# Reading the interface between a minibinder and chorismate lyase

The target was a bacterial chorismate lyase: MPDKPAFLETLKSLYQLFGDTSWPSYRIVPPASVPPPYHRLLVHHEHMTVTMEAFHGGPVRLQVLARRVSDAWYGRKILLLREQCPVQFGIMRIHLELCPPAVRAAILREDTPLGYILIAHNVLRYIEPLAYLQVVPDAALCRWFGLAQPRETYGRIAVIHCNRQPTVELLEVSAPLPLATQ

The starting design was a 65-residue minibinder: QLSEDEVVEELLEDQERDQPGVFRDDDDDDDDEDDEDGRRRRRITRREMYEFLRRLYRSYRRAQQ

Computed backbone of the complex, before any changes:
């Protein structure tokens, strides 16, 4: 029987929550085809906030671009910023009933990146990458990244399991990075 | 082996079975389109979602080769 890849349902759910009718150009790539420096940033089982902090040399802060609250789900579009520079765009939806009450409250304050919250509260978690993406930003993402014109970047689709339950669905896109020089 | 159209169509049919009318609400009773952060015009239709997912699945199949 043909399998429906989990990333299709995940990405469908994320975009449907916000009702977007335009989006970046996405192309699924194998993990081995994700080039440096993006491979180090994306091809792992860690939180992107931790990886972004390590790569960019300091903590990142959260900016919420849009949000949607519906029943048990909290959805948001976000930037992670290093100082004033956007370093990542994300779309996520979070099943709030699966979050411990203190974690849920911290998420809803919208002032702290999700990865920092989960780490600080010692949440039993693992990150399941579902797909890796070659990305050409659309007009909106170019504006959010401060790009005068589209530049190729990379991203991933993932699920965070909290207390062994699929709790957070994520699309994560790095800001375009300089390619490695010879 | 199912075509990309058949996989995506089955996914949307399963969703419509679980959530009847999920694609019928356009602009009138939905506050998703009040957010002008990307100059989005209206909520996604079934056709728009279908085309998005079909392109994505096609690239997935090529990556598996």
């Amino acid at each position: 029987m043909p399998d429906k890849p989990a990333f299709l349902e995940t990405l469908k759910s994320l975009y449907q929550l916000f009702g977007d009718t335009s989006w970046p150009s996405y192309r699924i790539v194998p993990p081995a085809s994700v080039p440096p420096p993006y491979h180090r940033l994306l091809v792992h089982h860690e939180h992107m906030t931790v990886t972004m902090e390590a790569f960019h040399g300091g903590p990142v802060r959260l900016q919420v671009l849009a949000r949607r609250v519906s029943d048990a789900w909290y959805g948001r579009k976000i930037l992670l910023l290093r100082e004033q520079c956007p370093v990542q765009f994300g779309i996520m939806r979070i099943h709030l009933e699966l979050c411990p009450p203190a974690v849920r409250a911290a998420i809803l304050r919208e002032d702290t990146p999700l990865g920092y919250i989960l780490i600080a509260h010692n949440v039993l978690r693992y990150i399941e990458p579902l797909a890796y993406l070659q990305v050409v930003p659309d007009a909106a993402l170019c504006r959010w990244f401060g790009l005068a014109q589209p530049r190729e970047t990379y991203g991933r689709i993932a699920v965070i399991h909290c207390n062994r339950q699929p709790t957070v669905e994520l699309l994560e896109v790095s800001a375009p990075l300089p390619l490695a020089t010879q | 082996q199912l075509s990309e159209d058949e996989v995506v169509e089955e996914l949307l049919e399963d969703q419509e079975r679980d959530q009847p009318g999920v694609f019928r609400d356009d602009d009138d009773d939905d506050d998703d389109e009040d957010d002008e952060d990307g100059r989005r015009r209206r909520r996604i239709t079934r056709r728009e979602m279908y085309e998005f997912l079909r392109r994505l699945y096609r690239s997935y199949r090529r990556a598996q080769q």

The site combined a helical stretch of the target, including Phe7, Leu8, Leu11 and Tyr15, with loop residue Trp23 and strand residues Tyr26 and Ile28. Polar Lys4, Lys12 and Gln16 bordered this largely hydrophobic surface. The binder's second helix covered the hydrophobic part, while its first helix ran along the polar border.

All structures and binding outcomes here came from computer prediction rather than measurement. Each variant was built on the current lead, the best design up to that point, and compared with it.

## The two helices and the hydrophobic surface

The first variant changed the binder's Leu11 to Met, Phe23 to Met, Asp32 to Glu and Tyr60 to Asn. Predicted affinity fell sharply, and the binder could not be placed reliably. Tyr60 had covered the target's Pro5, Phe7 and Ile28, a patch that small, polar asparagine would probably cover poorly, though the other replacements may have contributed.

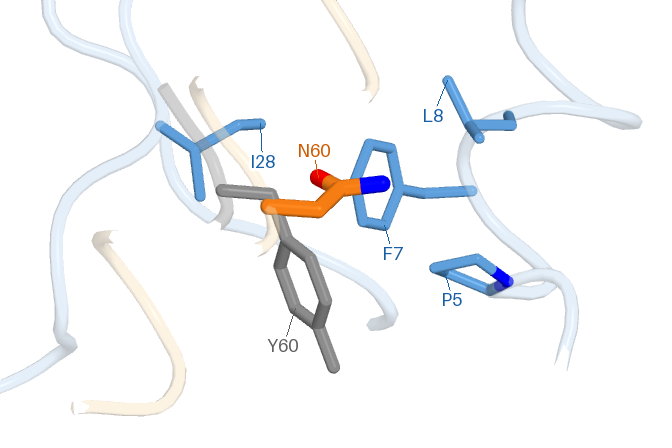
Tyr60 to Asn, overlaid on the earlier pose near target Pro5, Phe7 and Ile28, with the old side chain gray, the new one orange and target residues blue. Dashes in these pictures mark polar contacts in a single prediction; the text goes by what most predictions agree on, which may be fewer bonds.

Changing Leu11 to Val, Glu48 to Arg, Met49 to Gln and Arg62 to Leu was predicted to be damaging. The pose became uncertain. Binder Leu11 had reached the target's Lys4, Leu8, Glu9 and Lys12, and valine may have been too short for that span. Removing the like-charge pairing of Arg62 with target Arg27 did not rescue the combination.

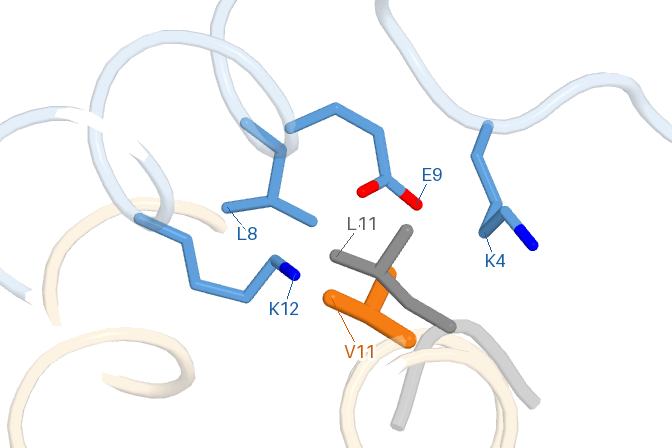
Leu11 to Val beside target Lys4, Leu8, Glu9 and Lys12.

Phe52 to Tyr with Tyr57 to His brought a large predicted loss and no dependable pose. Phe52 had nestled among the target's Leu11, Tyr15, Trp23 and Tyr26, where an added hydroxyl could be costly to bury. Histidine also offered less hydrophobic surface than Tyr57 had presented to target Pro5 and Leu8.

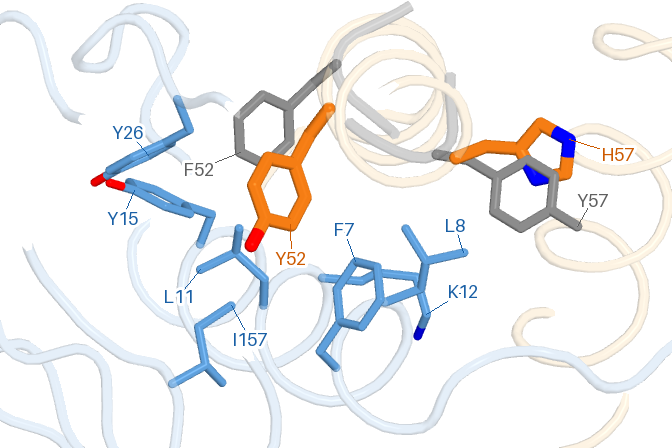
Phe52 to Tyr and Tyr57 to His, overlaid on the earlier pose near target Leu8, Leu11, Tyr15 and Tyr26.

## The connecting loop and the polar border

Replacing Arg41 with Phe and Glu48 with Lys was predicted to be advantageous. In the binder's loop, Arg41 had lacked a steady partner, whereas Phe41 lay against the target's Phe18 and Arg68, both plausible neighbors for an aromatic ring. Lys48 only grazed target Thr21 and Trp23. The pose also shifted, bringing binder Tyr57 against target Asp3, so the gain may have had several sources. This variant became the current lead.

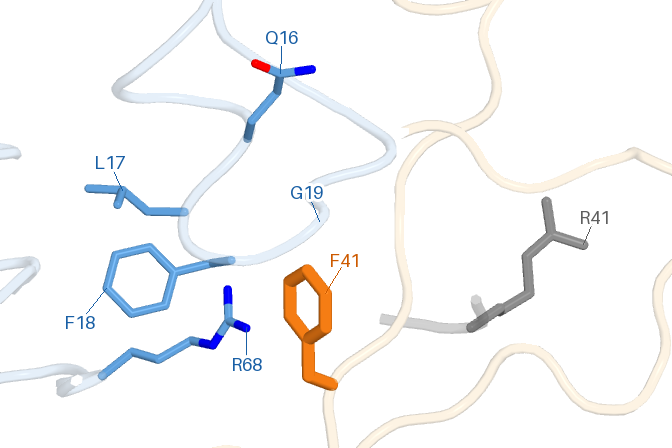
Arg41 to Phe near target Phe18 and Arg68, with the old binder overlaid on the new pose.

The next variant combined Gln15 to Phe, Glu36 to Asp, Phe41 to Arg and Lys48 to Glu. Predicted affinity dropped steeply, leaving no reliable pose. Besides undoing both recent replacements, it removed the side chain through which Gln15 had hydrogen-bonded to the target's Lys12 and Gln16.

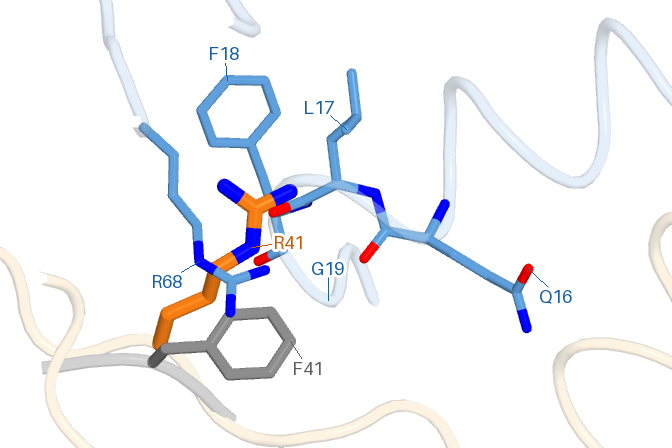
Phe41 to Arg, overlaid on the earlier pose near target Phe18 and Arg68.

Gln1 to Ala with Gln15 to Met gave a predicted loss. Position 1 had no lasting contact either way. Met15 still lay against the target's Lys12 and Gln16 but without glutamine's hydrogen bonds, and binder Met49 lost touch with those same residues. A long nonpolar side chain may have fitted this polar spot poorly.

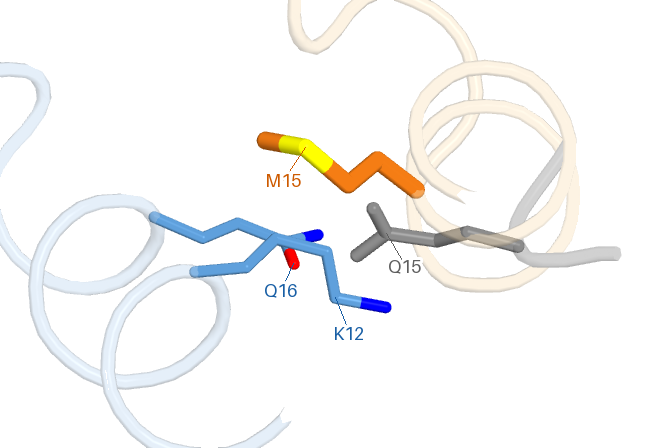
Gln15 to Met beside target Lys12 and Gln16.

## The second helix and its neighboring loop

With Asp18 to Glu and Leu56 to Val, predicted affinity rose. Leu56 had contacted the target's Phe7, Leu8, Leu11 and Ile28, while the smaller valine kept only Leu11 and Ile28. Binder Met49 gained contact with target Tyr15, perhaps because the helix settled differently. Glu18 had no steady partner, and the contacts did not clearly explain the gain. Both replacements entered the current lead.

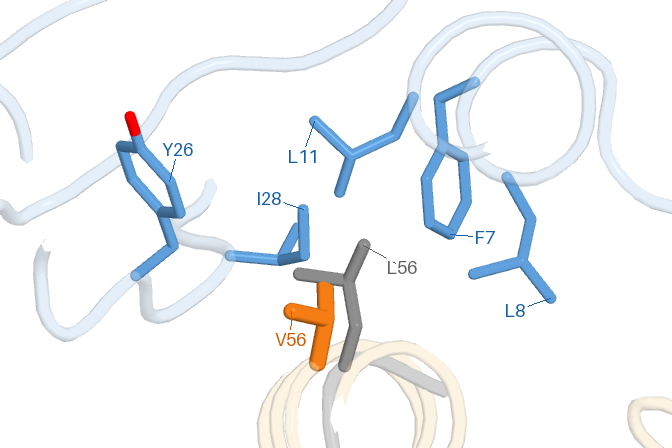
Leu56 to Val among target Phe7, Leu8, Leu11 and Ile28.

Ile44 to Pro together with Lys48 to Gln was predicted to be damaging. Proline kept isoleucine's contacts with the target's Gly19 and Trp23, and Gln48 rested against Trp23. No lost contact accounted for the result, although proline may have constrained the binder's loop unfavorably.

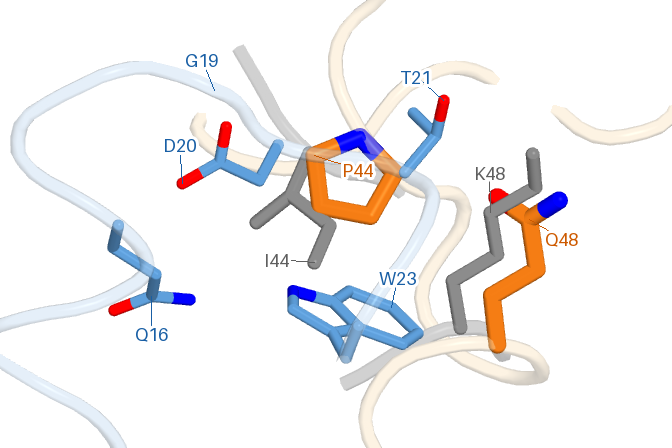
Ile44 to Pro and Lys48 to Gln near target Gly19, Thr21 and Trp23.

Another variant carried Glu36 to Pro, Asp37 to Phe, Lys48 to Met and Val56 to Thr. Predicted affinity fell. Thr56 hydrogen-bonded to the target's Tyr26 and touched Phe7, Leu8, Leu11 and Ile28, but its hydroxyl may have been unwelcome in such nonpolar surroundings. Elsewhere, binder Phe41 lost target Phe18, and binder Ile44 lost target Trp23.

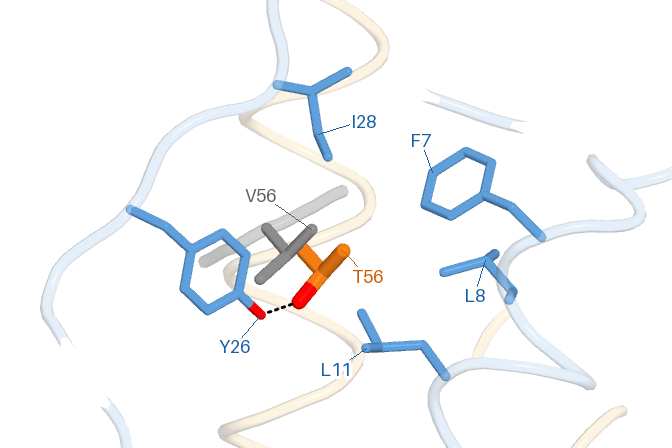
Val56 to Thr among target Phe7, Leu8, Leu11, Tyr26 and Ile28.

Gln1 to His and Glu36 to Ala produced a large predicted loss, with no trustworthy pose. Neither binder residue had held a steady contact in the current lead, so the contacts offered no explanation.

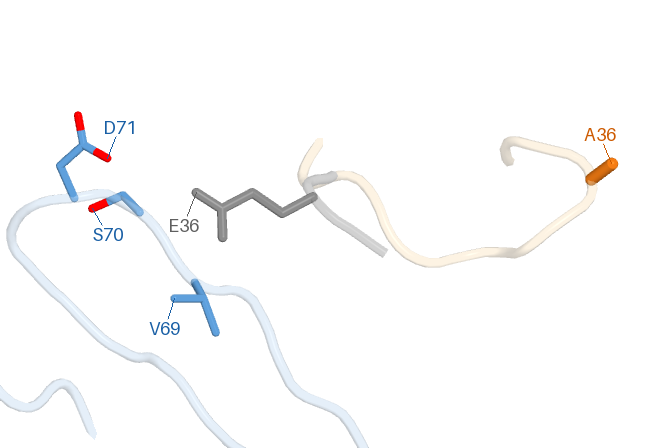
Glu36 to Ala, overlaid on the earlier pose near target Val69, Ser70 and Asp71.

Pairing Glu10 to Asp with Ile44 to Pro gave a predicted loss. Asp10 only brushed the target's Pro2 and Lys4. This time Pro44 lost Trp23 and only skimmed the target's Gln16, Gly19 and Asp20, while binder Met49 left target Tyr15. Proline at 44 had now featured in two losses, suggesting a poor fit, though it was never tested alone.

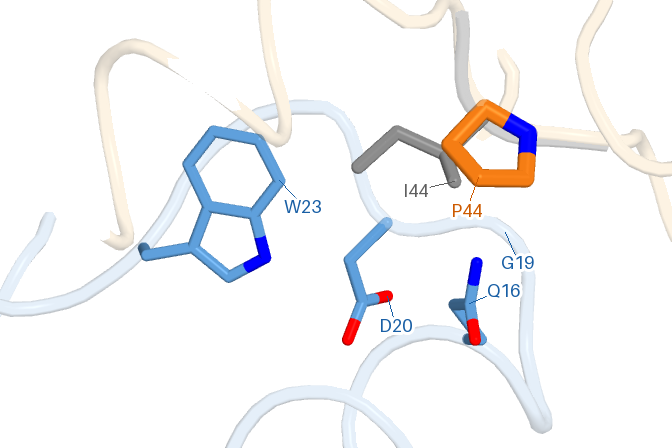
Ile44 to Pro near target Gln16, Gly19, Asp20 and Trp23.

## Nonpolar side chains across both helices

The combination of Leu11 to Gln, Leu12 to Gln, Lys48 to Glu and Ala63 to Gly was predicted to be severely damaging. No clear pose emerged. Glutamine put a polar group where binder Leu11 had met target Leu8 and its neighbors, and glycine may have loosened the end of the second helix.

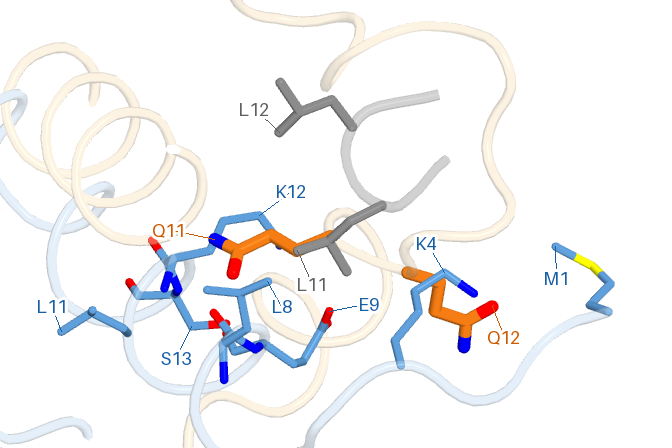
Leu11 to Gln and Leu12 to Gln, overlaid on the earlier pose near target Lys4, Leu8, Glu9 and Lys12.

Changing Glu18 to Asp, Glu36 to Asp, Phe41 to Arg and Val56 to Leu made predicted affinity fall sharply. Arg41 lost the target's Phe18 and only grazed Arg68. Leu56 regained target Phe7 and Leu8 but lost Leu11, and binder Met49 slipped off target Tyr15. Three of these replacements restored starting residues, so the loss supported the earlier gains without separating their causes.

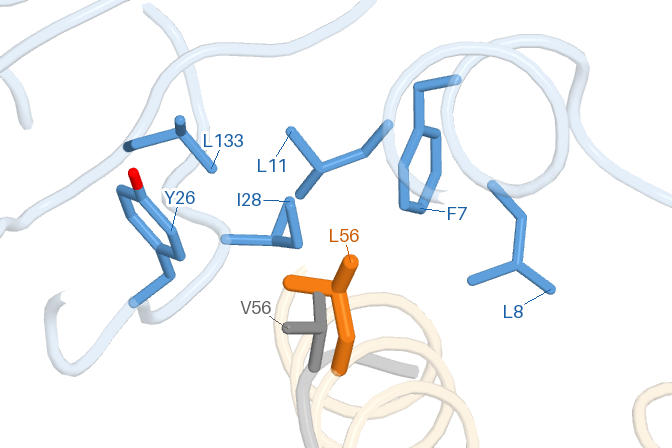
Val56 to Leu among target Phe7, Leu8, Leu11 and Ile28.

Leu12 to Phe with Lys48 to Leu led to a large predicted loss and an unresolved pose. Binder Leu12 had only brushed target Lys12, and Lys48 was similarly marginal at target Thr21 and Trp23. Such light contacts left the size of the loss unexplained.

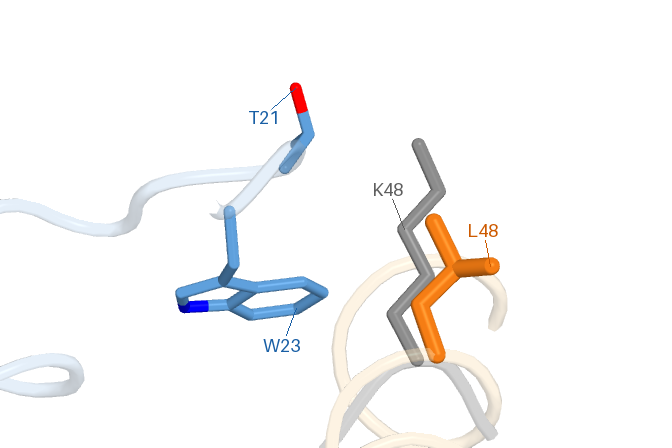
Lys48 to Leu beside target Thr21 and Trp23.

## The target's lysines and the surrounding rim

Val8 to Ile, Glu10 to Asp, Gln15 to Ala and Lys48 to Gln together yielded a predicted gain. Asp10 formed a salt bridge with the target's Lys4, which Glu10 had only grazed. Ala15 gave up glutamine's hydrogen bonds, but binder Glu18 now paired with target Lys12, possibly using the room left by the smaller side chain. Ile8 had no steady contact and Gln48 remained peripheral.

All four replacements entered the current lead. Asp10 and Gln48 had each appeared in a loss alongside Pro44, which strengthened the suspicion against that proline.

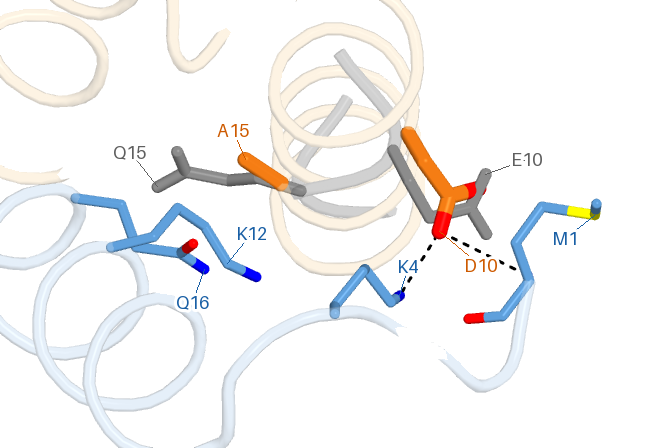
Gln15 to Ala and Glu10 to Asp near target Lys4, Lys12 and Gln16, with the old binder overlaid on the new pose.

Leu11 to Tyr, Asp14 to Tyr, Tyr60 to Ile and Ala63 to Trp were predicted to be highly damaging as a set. The binder had no convincing placement. Asp14 had sat near the target's like-charged Glu9, but it had also formed a salt bridge to Lys4 that tyrosine could not. The new rings may have crowded the interface, and Tyr60's aromatic cover was gone.

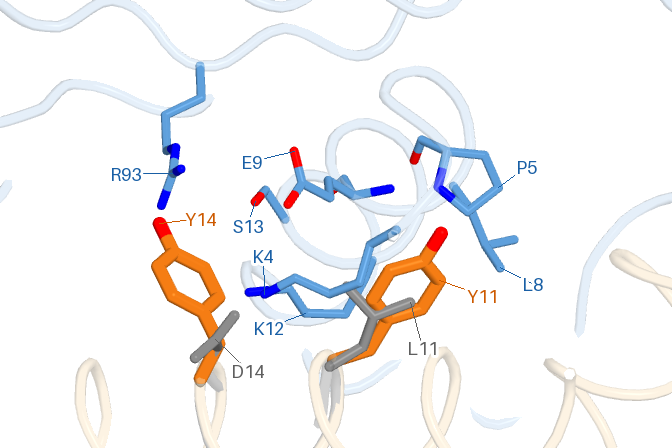
Leu11 to Tyr and Asp14 to Tyr, overlaid on the earlier pose near target Lys4, Leu8, Glu9 and Lys12.

Predicted affinity also fell steeply for Ala15 to Thr, Gln19 to Arg, Ser59 to Met and Tyr60 to Ala, again without a reliable pose. Gln19 had hydrogen-bonded to the target's Gln16, and Ser59 to the backbone of Ile28. Methionine lacked serine's hydroxyl, while alanine probably left target Pro5 and Phe7 exposed.

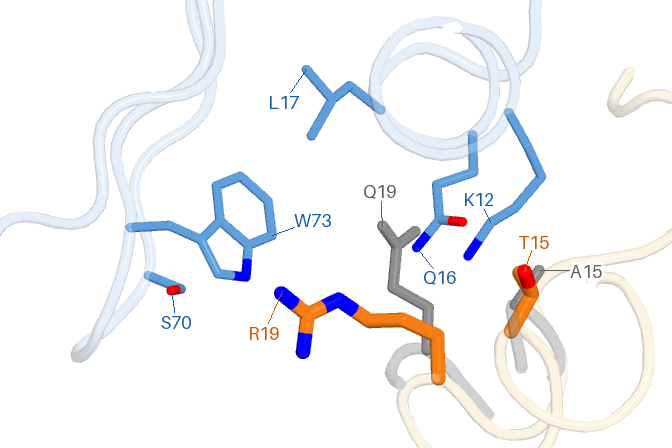
Gln19 to Arg and Ala15 to Thr, overlaid on the earlier pose near target Lys12, Gln16 and Trp73.

Changing Gln1 to Ile, Gln19 to Ile, Gln48 to Leu and Phe52 to Leu was predicted to be tolerated, with essentially no change. Leu52 kept the target's Tyr15, Trp23 and Tyr26 but lost Leu11, and Leu48 settled against Thr21 and Trp23. Ile19 traded hydrogen bonds for nonpolar contact with target Gln16 and Trp73, and binder Glu18 lost its salt bridge to target Lys12. Gains and losses may have canceled, and the current lead stayed.

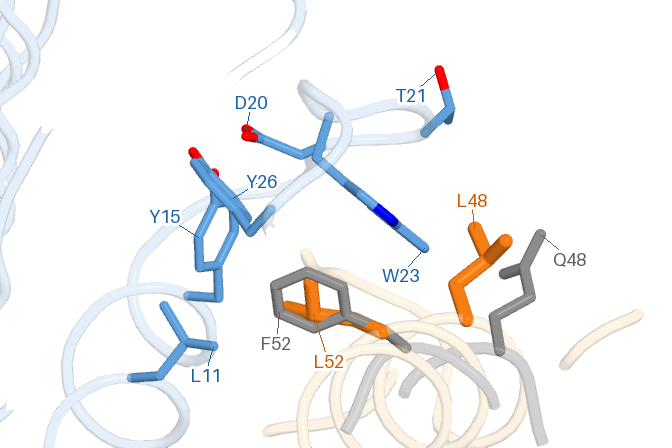
Phe52 to Leu and Gln48 to Leu near target Leu11, Tyr15, Thr21, Trp23 and Tyr26.

## The complete interface

The best design overall carried Ile8, Asp10, Ala15, Glu18, Phe41, Gln48 and Val56. It showed a large predicted gain over the start and a confidently modelled interface, although Phe41 was no longer among the steady contacts.

Its sequence was: QLSEDEVIEDLLEDAEREQPGVFRDDDDDDDDEDDEDGRRFRRITRRQMYEFLRRVYRSYRRAQQ

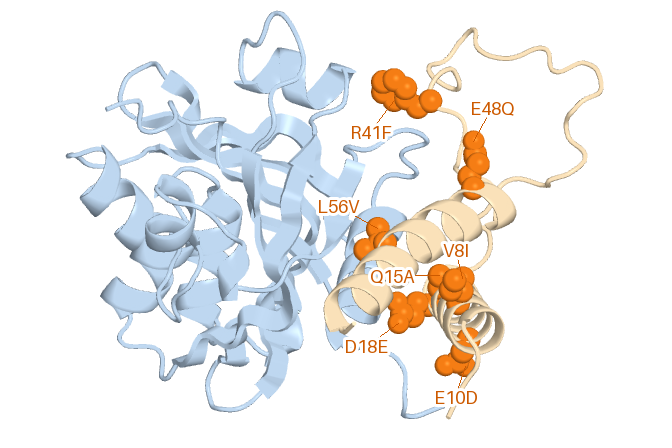
The final complex, with the target pale blue, the binder pale orange and side chains that differ from the start as orange spheres.

The predictions favored a hydrophobic face on the binder's second helix, formed by Met49, Phe52, Leu53, Val56, Tyr57 and Tyr60. Position 52 suited a nonpolar side chain, phenylalanine or possibly leucine, against the target's Tyr15, Trp23 and Tyr26. Position 56 suited compact valine, and position 60 an aromatic ring over target Pro5, Phe7 and Ile28. Binder Leu11 beside target Leu8, and binder Ile44 against target Trp23, extended this face.

Around it, the predictions favored acidic residues: Asp10 and Asp14 toward the target's Lys4, and Glu18 toward its Lys12 and Arg93, with small Ala15 nearby. Binder Gln19 and Ser59 supplied hydrogen bonds to target Gln16 and the Ile28 backbone.

Because replacements always came in groups, the warnings remained inferences. The predictions argued against replacing binder Leu11 or Tyr60, adding a hydroxyl at 52 or 56, putting a large nonpolar side chain at 15, or placing proline at 44.